Mutating an antibody Fv against a Leuconostoc helix-turn-helix transcriptional regulator

Target, the regulator or possibly one domain of it: MSENITLDDIATALNASKKTLNPAFKREYKITITQFIRQTKIDTAKELLIASNLTLLEISNLLSFSTASYFVKTFKEITGITPNHFRQHFFDEELHL

Starting Fv, with heavy (HC) and light (LC) chains each numbered sequentially: VH: QVQLQESGPGLVKPSETLSLTCTVSGFSVGHRLWHWVRQAPGKGLEWLGVILGFGITDYNTPFTSRLTISVDTSKNQFSLKLSSVTAADTAVYYCARLVYRGEEHWGQGTLVTVSS VL: EIVLTQSPDFQSVTPKEKVTITCRASQSVSDGVHWYQQKPDQSPKLLIKHTSKLESGIPSRFSGSGSGTDFTLTINSLEAEDAATYYCQQISGLSTTFGQGTKLEIK

Co-folded model of the target and the binder:
Amino acid sequence: MSENITLDDIATALNASKKTLNPAFKREYKITITQFIRQTKIDTAKELLIASNLTLLEISNLLSFSTASYFVKTFKEITGITPNHFRQHFFDEELHL
Amino acid sequence: QVQLQESGPGLVKPSETLSLTCTVSGFSVGHRLWHWVRQAPGKGLEWLGVILGFGITDYNTPFTSRLTISVDTSKNQFSLKLSSVTAADTAVYYCARLVYRGEEHWGQGTLVTVSS
Amino acid sequence: EIVLTQSPDFQSVTPKEKVTITCRASQSVSDGVHWYQQKPDQSPKLLIKHTSKLESGIPSRFSGSGSGTDFTLTINSLEAEDAATYYCQQISGLSTTFGQGTKLEIK
Repeated sequence: MSENITLDDIATALNASKKTLNPAFKREYKITITQFIRQTKIDTAKELLIASNLTLLEISNLLSFSTASYFVKTFKEITGITPNHFRQHFFDEELHL
Repeated sequence: QVQLQESGPGLVKPSETLSLTCTVSGFSVGHRLWHWVRQAPGKGLEWLGVILGFGITDYNTPFTSRLTISVDTSKNQFSLKLSSVTAADTAVYYCARLVYRGEEHWGQGTLVTVSS
Repeated sequence: EIVLTQSPDFQSVTPKEKVTITCRASQSVSDGVHWYQQKPDQSPKLLIKHTSKLESGIPSRFSGSGSGTDFTLTINSLEAEDAATYYCQQISGLSTTFGQGTKLEIK
């Protein structure tokens, strides 16, 4: 429970209810809270890909994706590339330096 | 351009809580892994724990009952609280970004002495 | 948990000598270890990443090697400024561990 990034977690961090958060959030950020959670999970996934040696399955579980396949799909939708390609591109740059 | 700076009281009484803050500049604290490492005088580096995002943490086993790491995105800071301290907790405390790939960043360290 | 054990704990060395420091992991570390240098009253400084990859700005007299559980940091032709404490490190999941350190002093 405590490791999932959810609407409740964001509301708690911002000290606001879901109902209050969603309308105020959309005015301030011009996206839905659901879209924000997805973006936040993918930004966090990028960090886990470079800062840790966690597997894609472990990252998916840590970020509370329903499946590793859905994590990969979502990551590709938002970033344009697969998580493996993102990690290997950064790793390949180090090898060629 | 990325800088980490530890701050907090340099003297803490036994049985009280040691509290430190790391201020991050040039880099957002959100969505990133942030570490605390300490070093007792004349001793080696000891990893304390890490925080990611809104409360995903991993603590070194000896500290799990006493250590809390937290993030304050509005101030671009992350913090450490270590409860029930003794003289054995006297150390230089470092905040750091330790990455498997990419550039690492360390604060300059701050000495905390536990003494009456 | 992976324990890193360095050898020796301490070594008194003469300038221009070749110095070897070892790091032994309690389990295989497929991605290797990183090596840090720390001088008195300073933050640790990364020298080598992933066993053998020399960081930018680090003199070529430093090199690293090894695999599995056994890793080595080598300083060819030691200089006085190399007097420091050296640490190996590995990253596992979100956590990390450091070796206990090897202190080098100039004779």

All structures here are modelled, so every binding effect is a prediction rather than a measurement.

1. Do HC p.Gly30Asn and p.His31Gly make this a better or a worse binder? A better one, by prediction, and it becomes the working design. HC position 30 has no lasting contact either way, while HC Gly31 gives up histidine's packing against target Thr40 and Asp43 and only grazes Glu47. The contacts do not explain the gain.

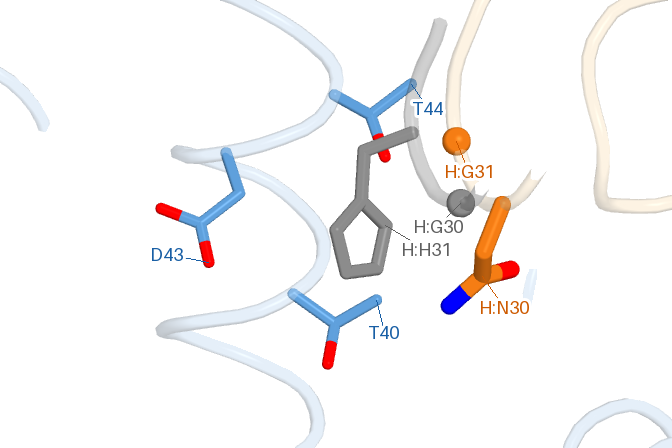
HC p.His31Gly and p.Gly30Asn, old side chains in gray and new in orange, with target Thr40, Asp43 and Thr44 in blue. These views use one predicted model apiece and draw its polar contacts as dashes; the text counts only contacts that most of the models share.

2. How do HC p.Arg97Glu and p.Tyr100Leu affect affinity? Predicted affinity decreases. HC Arg97 forms salt bridges with target Glu47 and Asp92; glutamate instead puts a negative charge beside Glu47, and the antibody shifts. HC Leu100 keeps tyrosine's contacts, so the charge reversal is the likelier cause.

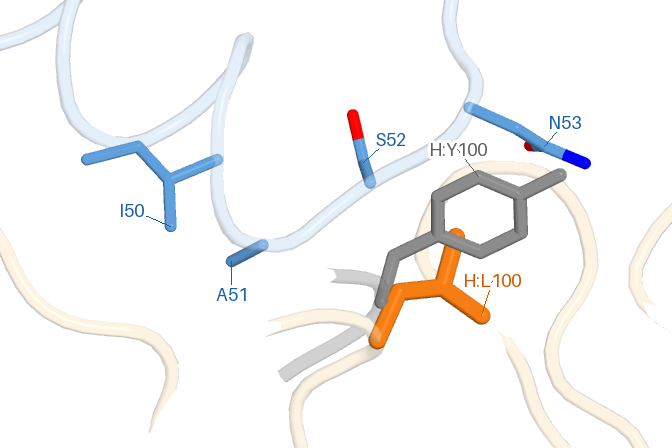
HC p.Tyr100Leu with target Ile50, Ala51, Ser52 and Asn53.

3. Do HC p.Gly26Leu and p.Arg32Gly favour binding or disfavour it? They strongly disfavour it in the model. HC Arg32 rests against target Glu47 and Leu97 and hydrogen-bonds to the latter's backbone. Glycine hardly reaches Glu47, and the pose changes. HC position 26 makes no regular contact, which points to the missing arginine.

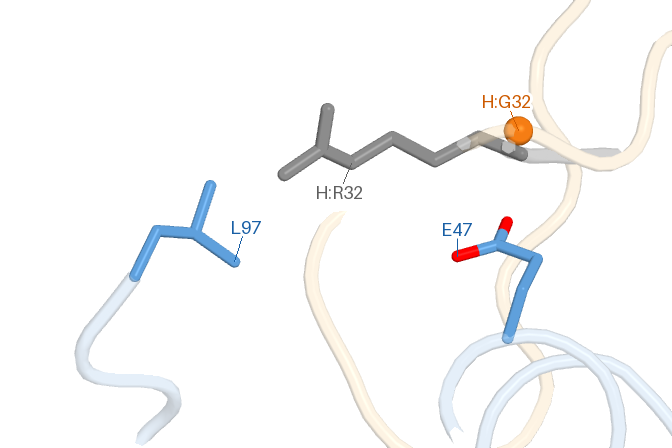
HC p.Arg32Gly with target Glu47 and Leu97.

4. Is the binder better or worse with HC p.Leu52Asp and p.Arg97Lys? Far worse, by prediction. HC Leu52 normally lies against target Thr44 and Leu48, and HC Arg97 pairs with target Glu47 and Asp92. The variant cannot be placed reliably, but burying a charge against leucine is plausibly costly, and lysine may not reproduce both salt bridges.

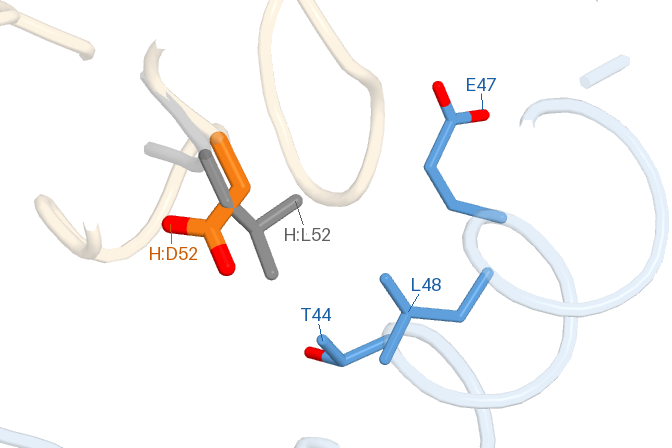
HC p.Leu52Asp laid onto the working design's pose, with target Thr44, Glu47 and Leu48.

5. What do HC p.Leu98Tyr and LC p.Ile91Ser do to affinity? Computed affinity decreases. HC position 98 still only brushes target Ala51, and LC position 91 keeps its backbone hydrogen bond to target Asn53. Neighbouring HC Val99 loses its packing against Ala51, so the effect may be indirect.

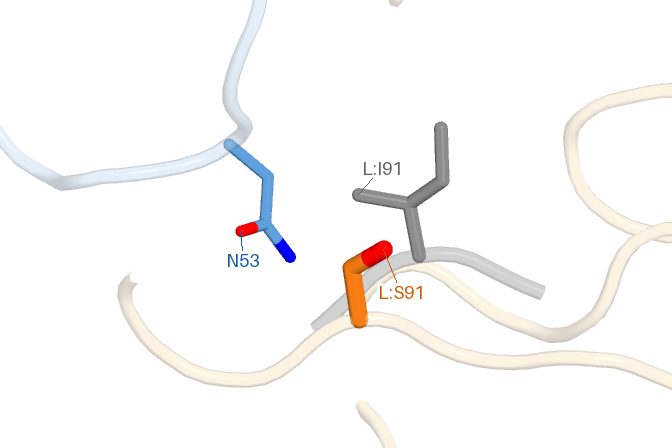
LC p.Ile91Ser with target Asn53.

6. Is binding favoured or disfavoured by HC p.Arg32Pro and LC p.Ser92Thr? Disfavoured, the model suggests. HC Pro32 still meets target Glu47 but lacks arginine's hold on target Leu97, and the antibody moves. LC Thr92 skims target Asn53 as serine does, leaving the arginine's loss the more probable cause.

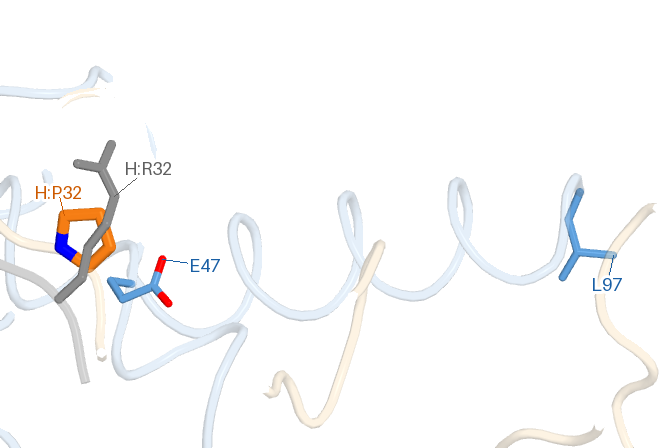
HC p.Arg32Pro with target Glu47 and Leu97.

7. Do HC p.Val99Thr and p.Tyr100Pro give a better or a worse binder? A much worse one is predicted. HC Thr99 loses valine's contacts with target Ala51 and Asp92. Proline has no backbone NH to donate, and the hydrogen bond from HC position 100 to Ala51 disappears. So do those from HC Arg101 to target Ile50 and LC Gly93 to target Asn53, suggesting that this edge depends on backbone geometry.

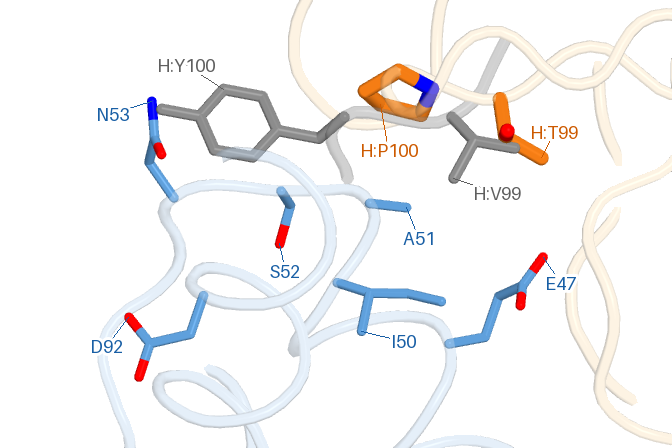
HC p.Tyr100Pro and p.Val99Thr with target Glu47, Ile50 through Asn53, and Asp92.

8. How does affinity respond to HC p.Gly31Glu and p.Leu98Asp? Modelled affinity falls sharply. Neither position has much contact before, and neither acid finds a partner. The antibody repositions, gaining a salt bridge from LC Lys49 to target Glu94, but HC Arg32, Leu33 and Arg97 all lose contacts with target Glu47. Added negative charge probably suits this acidic surface poorly.

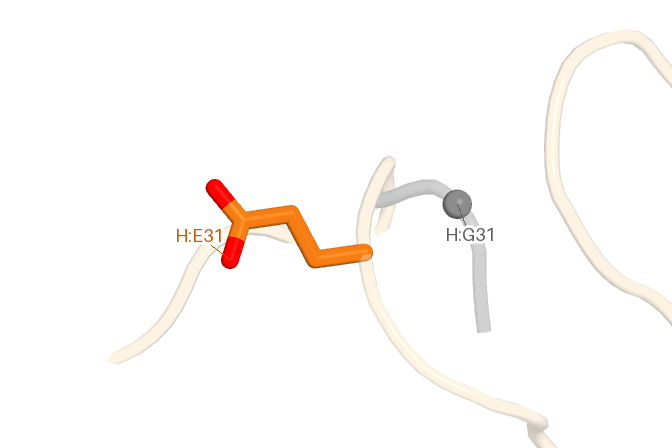
HC p.Gly31Glu, with no target residue near enough to draw.

9. Do HC p.Leu98Met and p.Tyr100Ile help binding or hinder it? They are predicted to hinder it. HC Met98 remains marginal to the interface. HC Ile100 moves its backbone hydrogen bond from target Ala51 to Ile50 and retains packing only against Ser52, losing Ala51 and Asn53. Branching next to the backbone may fit awkwardly here.

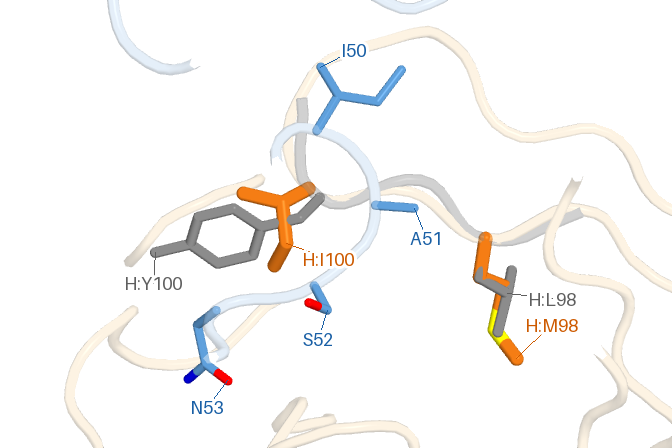
HC p.Tyr100Ile and p.Leu98Met with target Ile50 through Asn53.

10. Would HC p.Tyr100Leu with LC p.Ser92Asn improve or worsen the binder? Improve it, by prediction, and this variant becomes the working design. HC Leu100 preserves the backbone bond to target Ala51 and the packing along Ala51 to Asn53. LC Asn92 turns a glancing contact with target Asn53 into a hydrogen bond, which may outweigh the one LC Ile91 loses there.

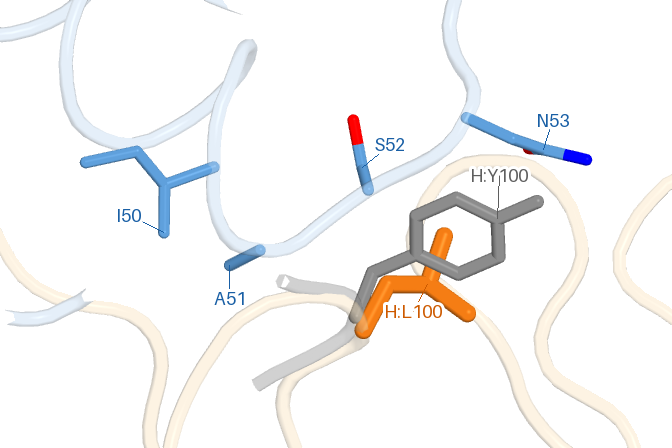
HC p.Tyr100Leu with target Ile50 through Asn53.

11. What is the effect of LC p.Asn92Tyr and p.Gly93Tyr on affinity? Predicted affinity drops steeply. LC Tyr92 now bonds to target Asn53 backbone to backbone, while LC Tyr93 trades glycine's bond to Asn53 for packing against target Leu54. The two rings seem to displace the antibody: HC Leu52 leaves target Leu48, and HC Leu100 stops packing against target Ala51.

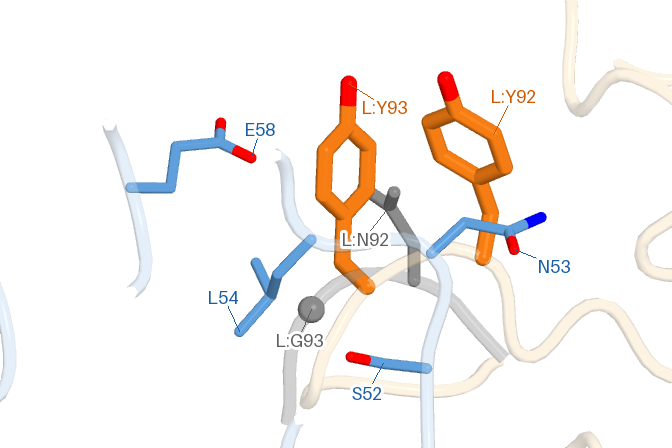
LC p.Gly93Tyr and p.Asn92Tyr with target Ser52, Asn53, Leu54 and Glu58.

12. Do LC p.Gly93Glu and p.Leu94Arg favour or disfavour binding? They disfavour it heavily in the model. The backbone bond to target Asn53 survives, both new residues touch target Leu54, and LC Arg94 also reaches target Leu62. However, LC Glu93 sits near target Glu58, and the arginine brings charge onto leucines. Either mismatch could outweigh the extra contact.

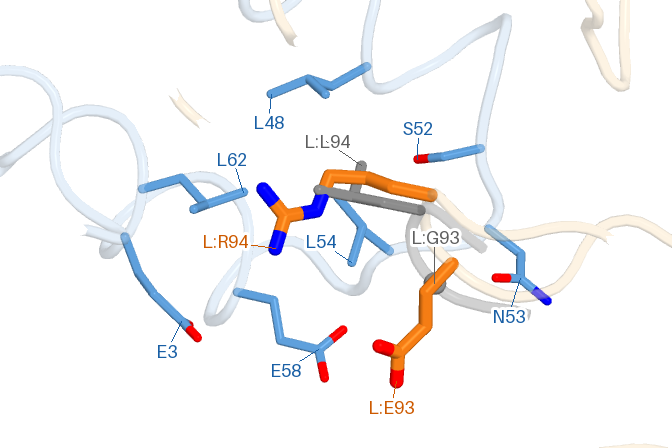
LC p.Gly93Glu and p.Leu94Arg with target residues including Asn53, Leu54, Glu58 and Leu62.

13. Is a variant with HC p.Leu100Arg and LC p.Asp31Ser a better or a worse binder? Worse, as modelled. LC position 31 only grazes target Asn53 either way. HC Arg100 loses leucine's packing along target Ala51 to Asn53 and bonds to the backbone of target Ile50, while HC Arg101 loses its own bond there. That rearrangement probably accounts for the decline.

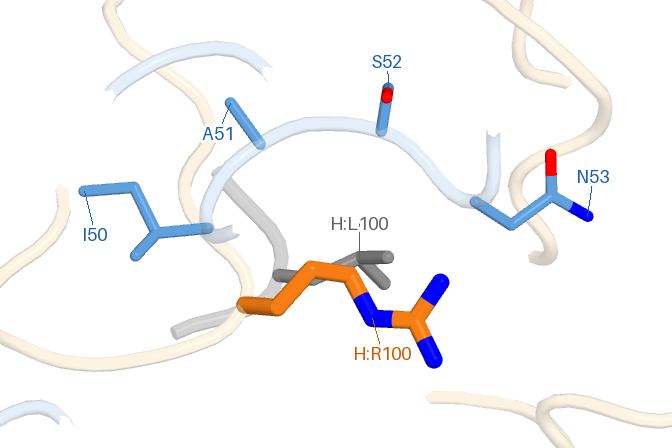
HC p.Leu100Arg with target Ile50 through Asn53.

14. What happens to affinity with HC p.Arg32Pro and LC p.Leu94Gly? Computed affinity decreases greatly. The mutations remove side chains that rest on target Glu47 and Leu54, respectively. No dependable pose emerges, so the new contacts are unknown, but weakening separate supports together may be too much.

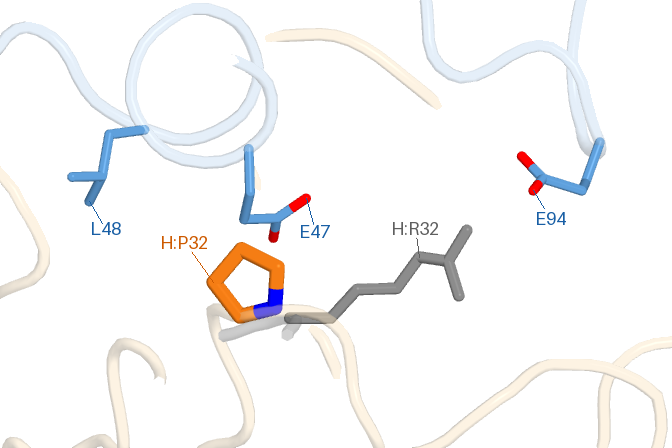
HC p.Arg32Pro laid onto the working design's pose, with target Glu47, Leu48 and Glu94.

15. Do HC p.Leu33Ala and p.Arg101Val work for binding or against it? Against it, by prediction. Their backbone hydrogen bonds to target Glu47 and Ile50 persist. HC Val101 finds target Phe90 and Phe91 but forfeits arginine's bonds to the backbones of target Arg87 and Asp92. The pose also moves, and LC Asn92 loses its bond to target Asn53; the new packing apparently cannot compensate.

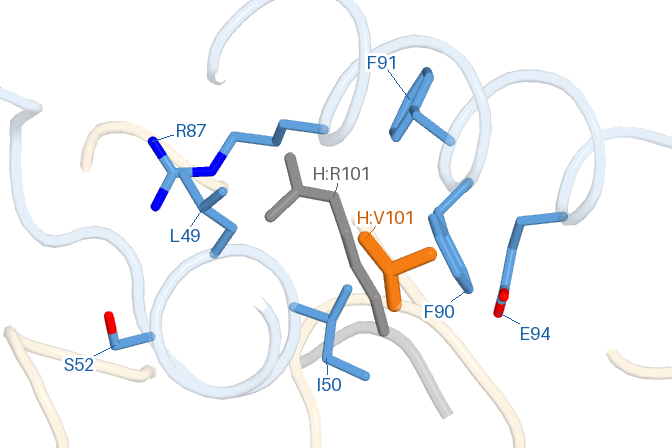
HC p.Arg101Val with target residues including Ile50, Arg87, Phe90 and Phe91.

16. Do HC p.Gly53Arg and p.Val99Arg make the binder better or worse? Better, the model predicts, and both join the working design. Where glycine has no lasting contact, HC Arg53 lies against target Thr40 and Thr44, hydrogen-bonding to Thr44. The pose adjusts, and HC Arg99 keeps target Ala51 while adding salt bridges to target Asp92 and Glu94. Both long side chains plausibly contribute.

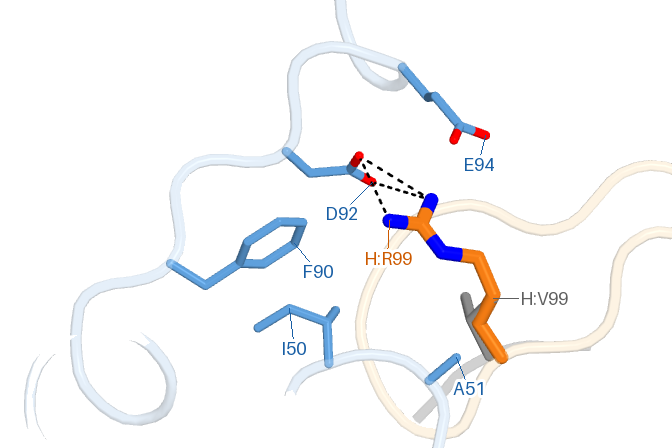
HC p.Val99Arg with target Ile50, Ala51, Phe90, Asp92 and Glu94.

17. How do HC p.Leu52Gln and p.Ile56Tyr change affinity? Predicted affinity decreases sharply. HC Leu52 normally covers target Thr44 and Leu48, and HC Ile56 meets target Leu62. The variant has no trustworthy placement. As with aspartate, a polar residue at HC position 52 may suit this patch poorly, though the bulkier tyrosine could also be responsible.

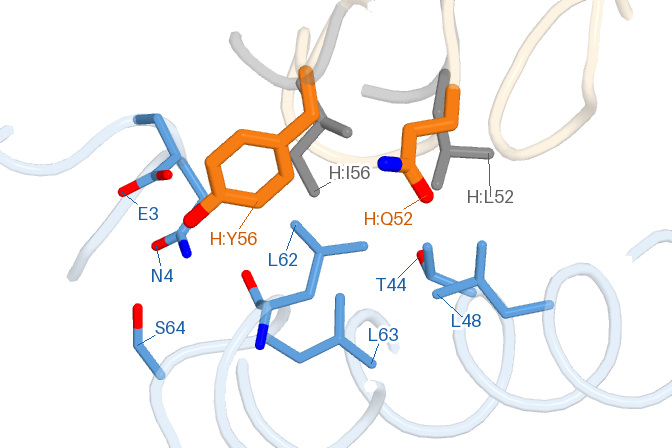
HC p.Leu52Gln and p.Ile56Tyr laid onto the working design's pose, with target residues including Thr44, Leu48 and Leu62.

The best design overall is variant 16, predicted to bind far better than the start, with a confidently modelled interface. It carries HC p.Gly30Asn, p.His31Gly, p.Gly53Arg, p.Val99Arg and p.Tyr100Leu, plus LC p.Ser92Asn.

Final sequence: VH: QVQLQESGPGLVKPSETLSLTCTVSGFSVNGRLWHWVRQAPGKGLEWLGVILRFGITDYNTPFTSRLTISVDTSKNQFSLKLSSVTAADTAVYYCARLRLRGEEHWGQGTLVTVSS VL: EIVLTQSPDFQSVTPKEKVTITCRASQSVSDGVHWYQQKPDQSPKLLIKHTSKLESGIPSRFSGSGSGTDFTLTINSLEAEDAATYYCQQINGLSTTFGQGTKLEIK

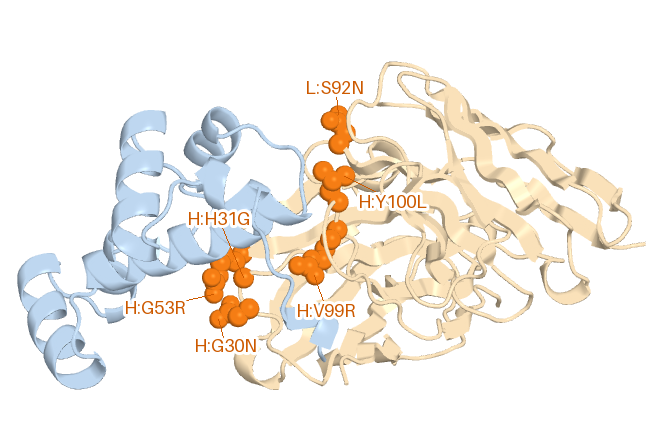
The final complex, target pale blue and binder pale orange, with side chains that differ from the start as orange spheres.

What does this target want from a binder? Because the mutations come in pairs, individual roles are inferred. The predictions favour arginines at HC 97 and 99 facing the acidic target residues Glu47, Asp92 and Glu94, and at HC 32, 53 and 101 for reach and hydrogen bonding. They favour aliphatic side chains at HC 52, HC 56 and LC 94 against target Leu48, Leu62 and Leu54.

Along target Ile50 to Asn53, they favour intact backbone bonds from HC 100 and 101, leucine or tyrosine at HC 100, asparagine at LC 92 and glycine at LC 93. They disfavour new acids near the target's acids, polar replacements on its leucine patches, proline at HC 32 or 100, and paired bulky rings at LC 92 and 93.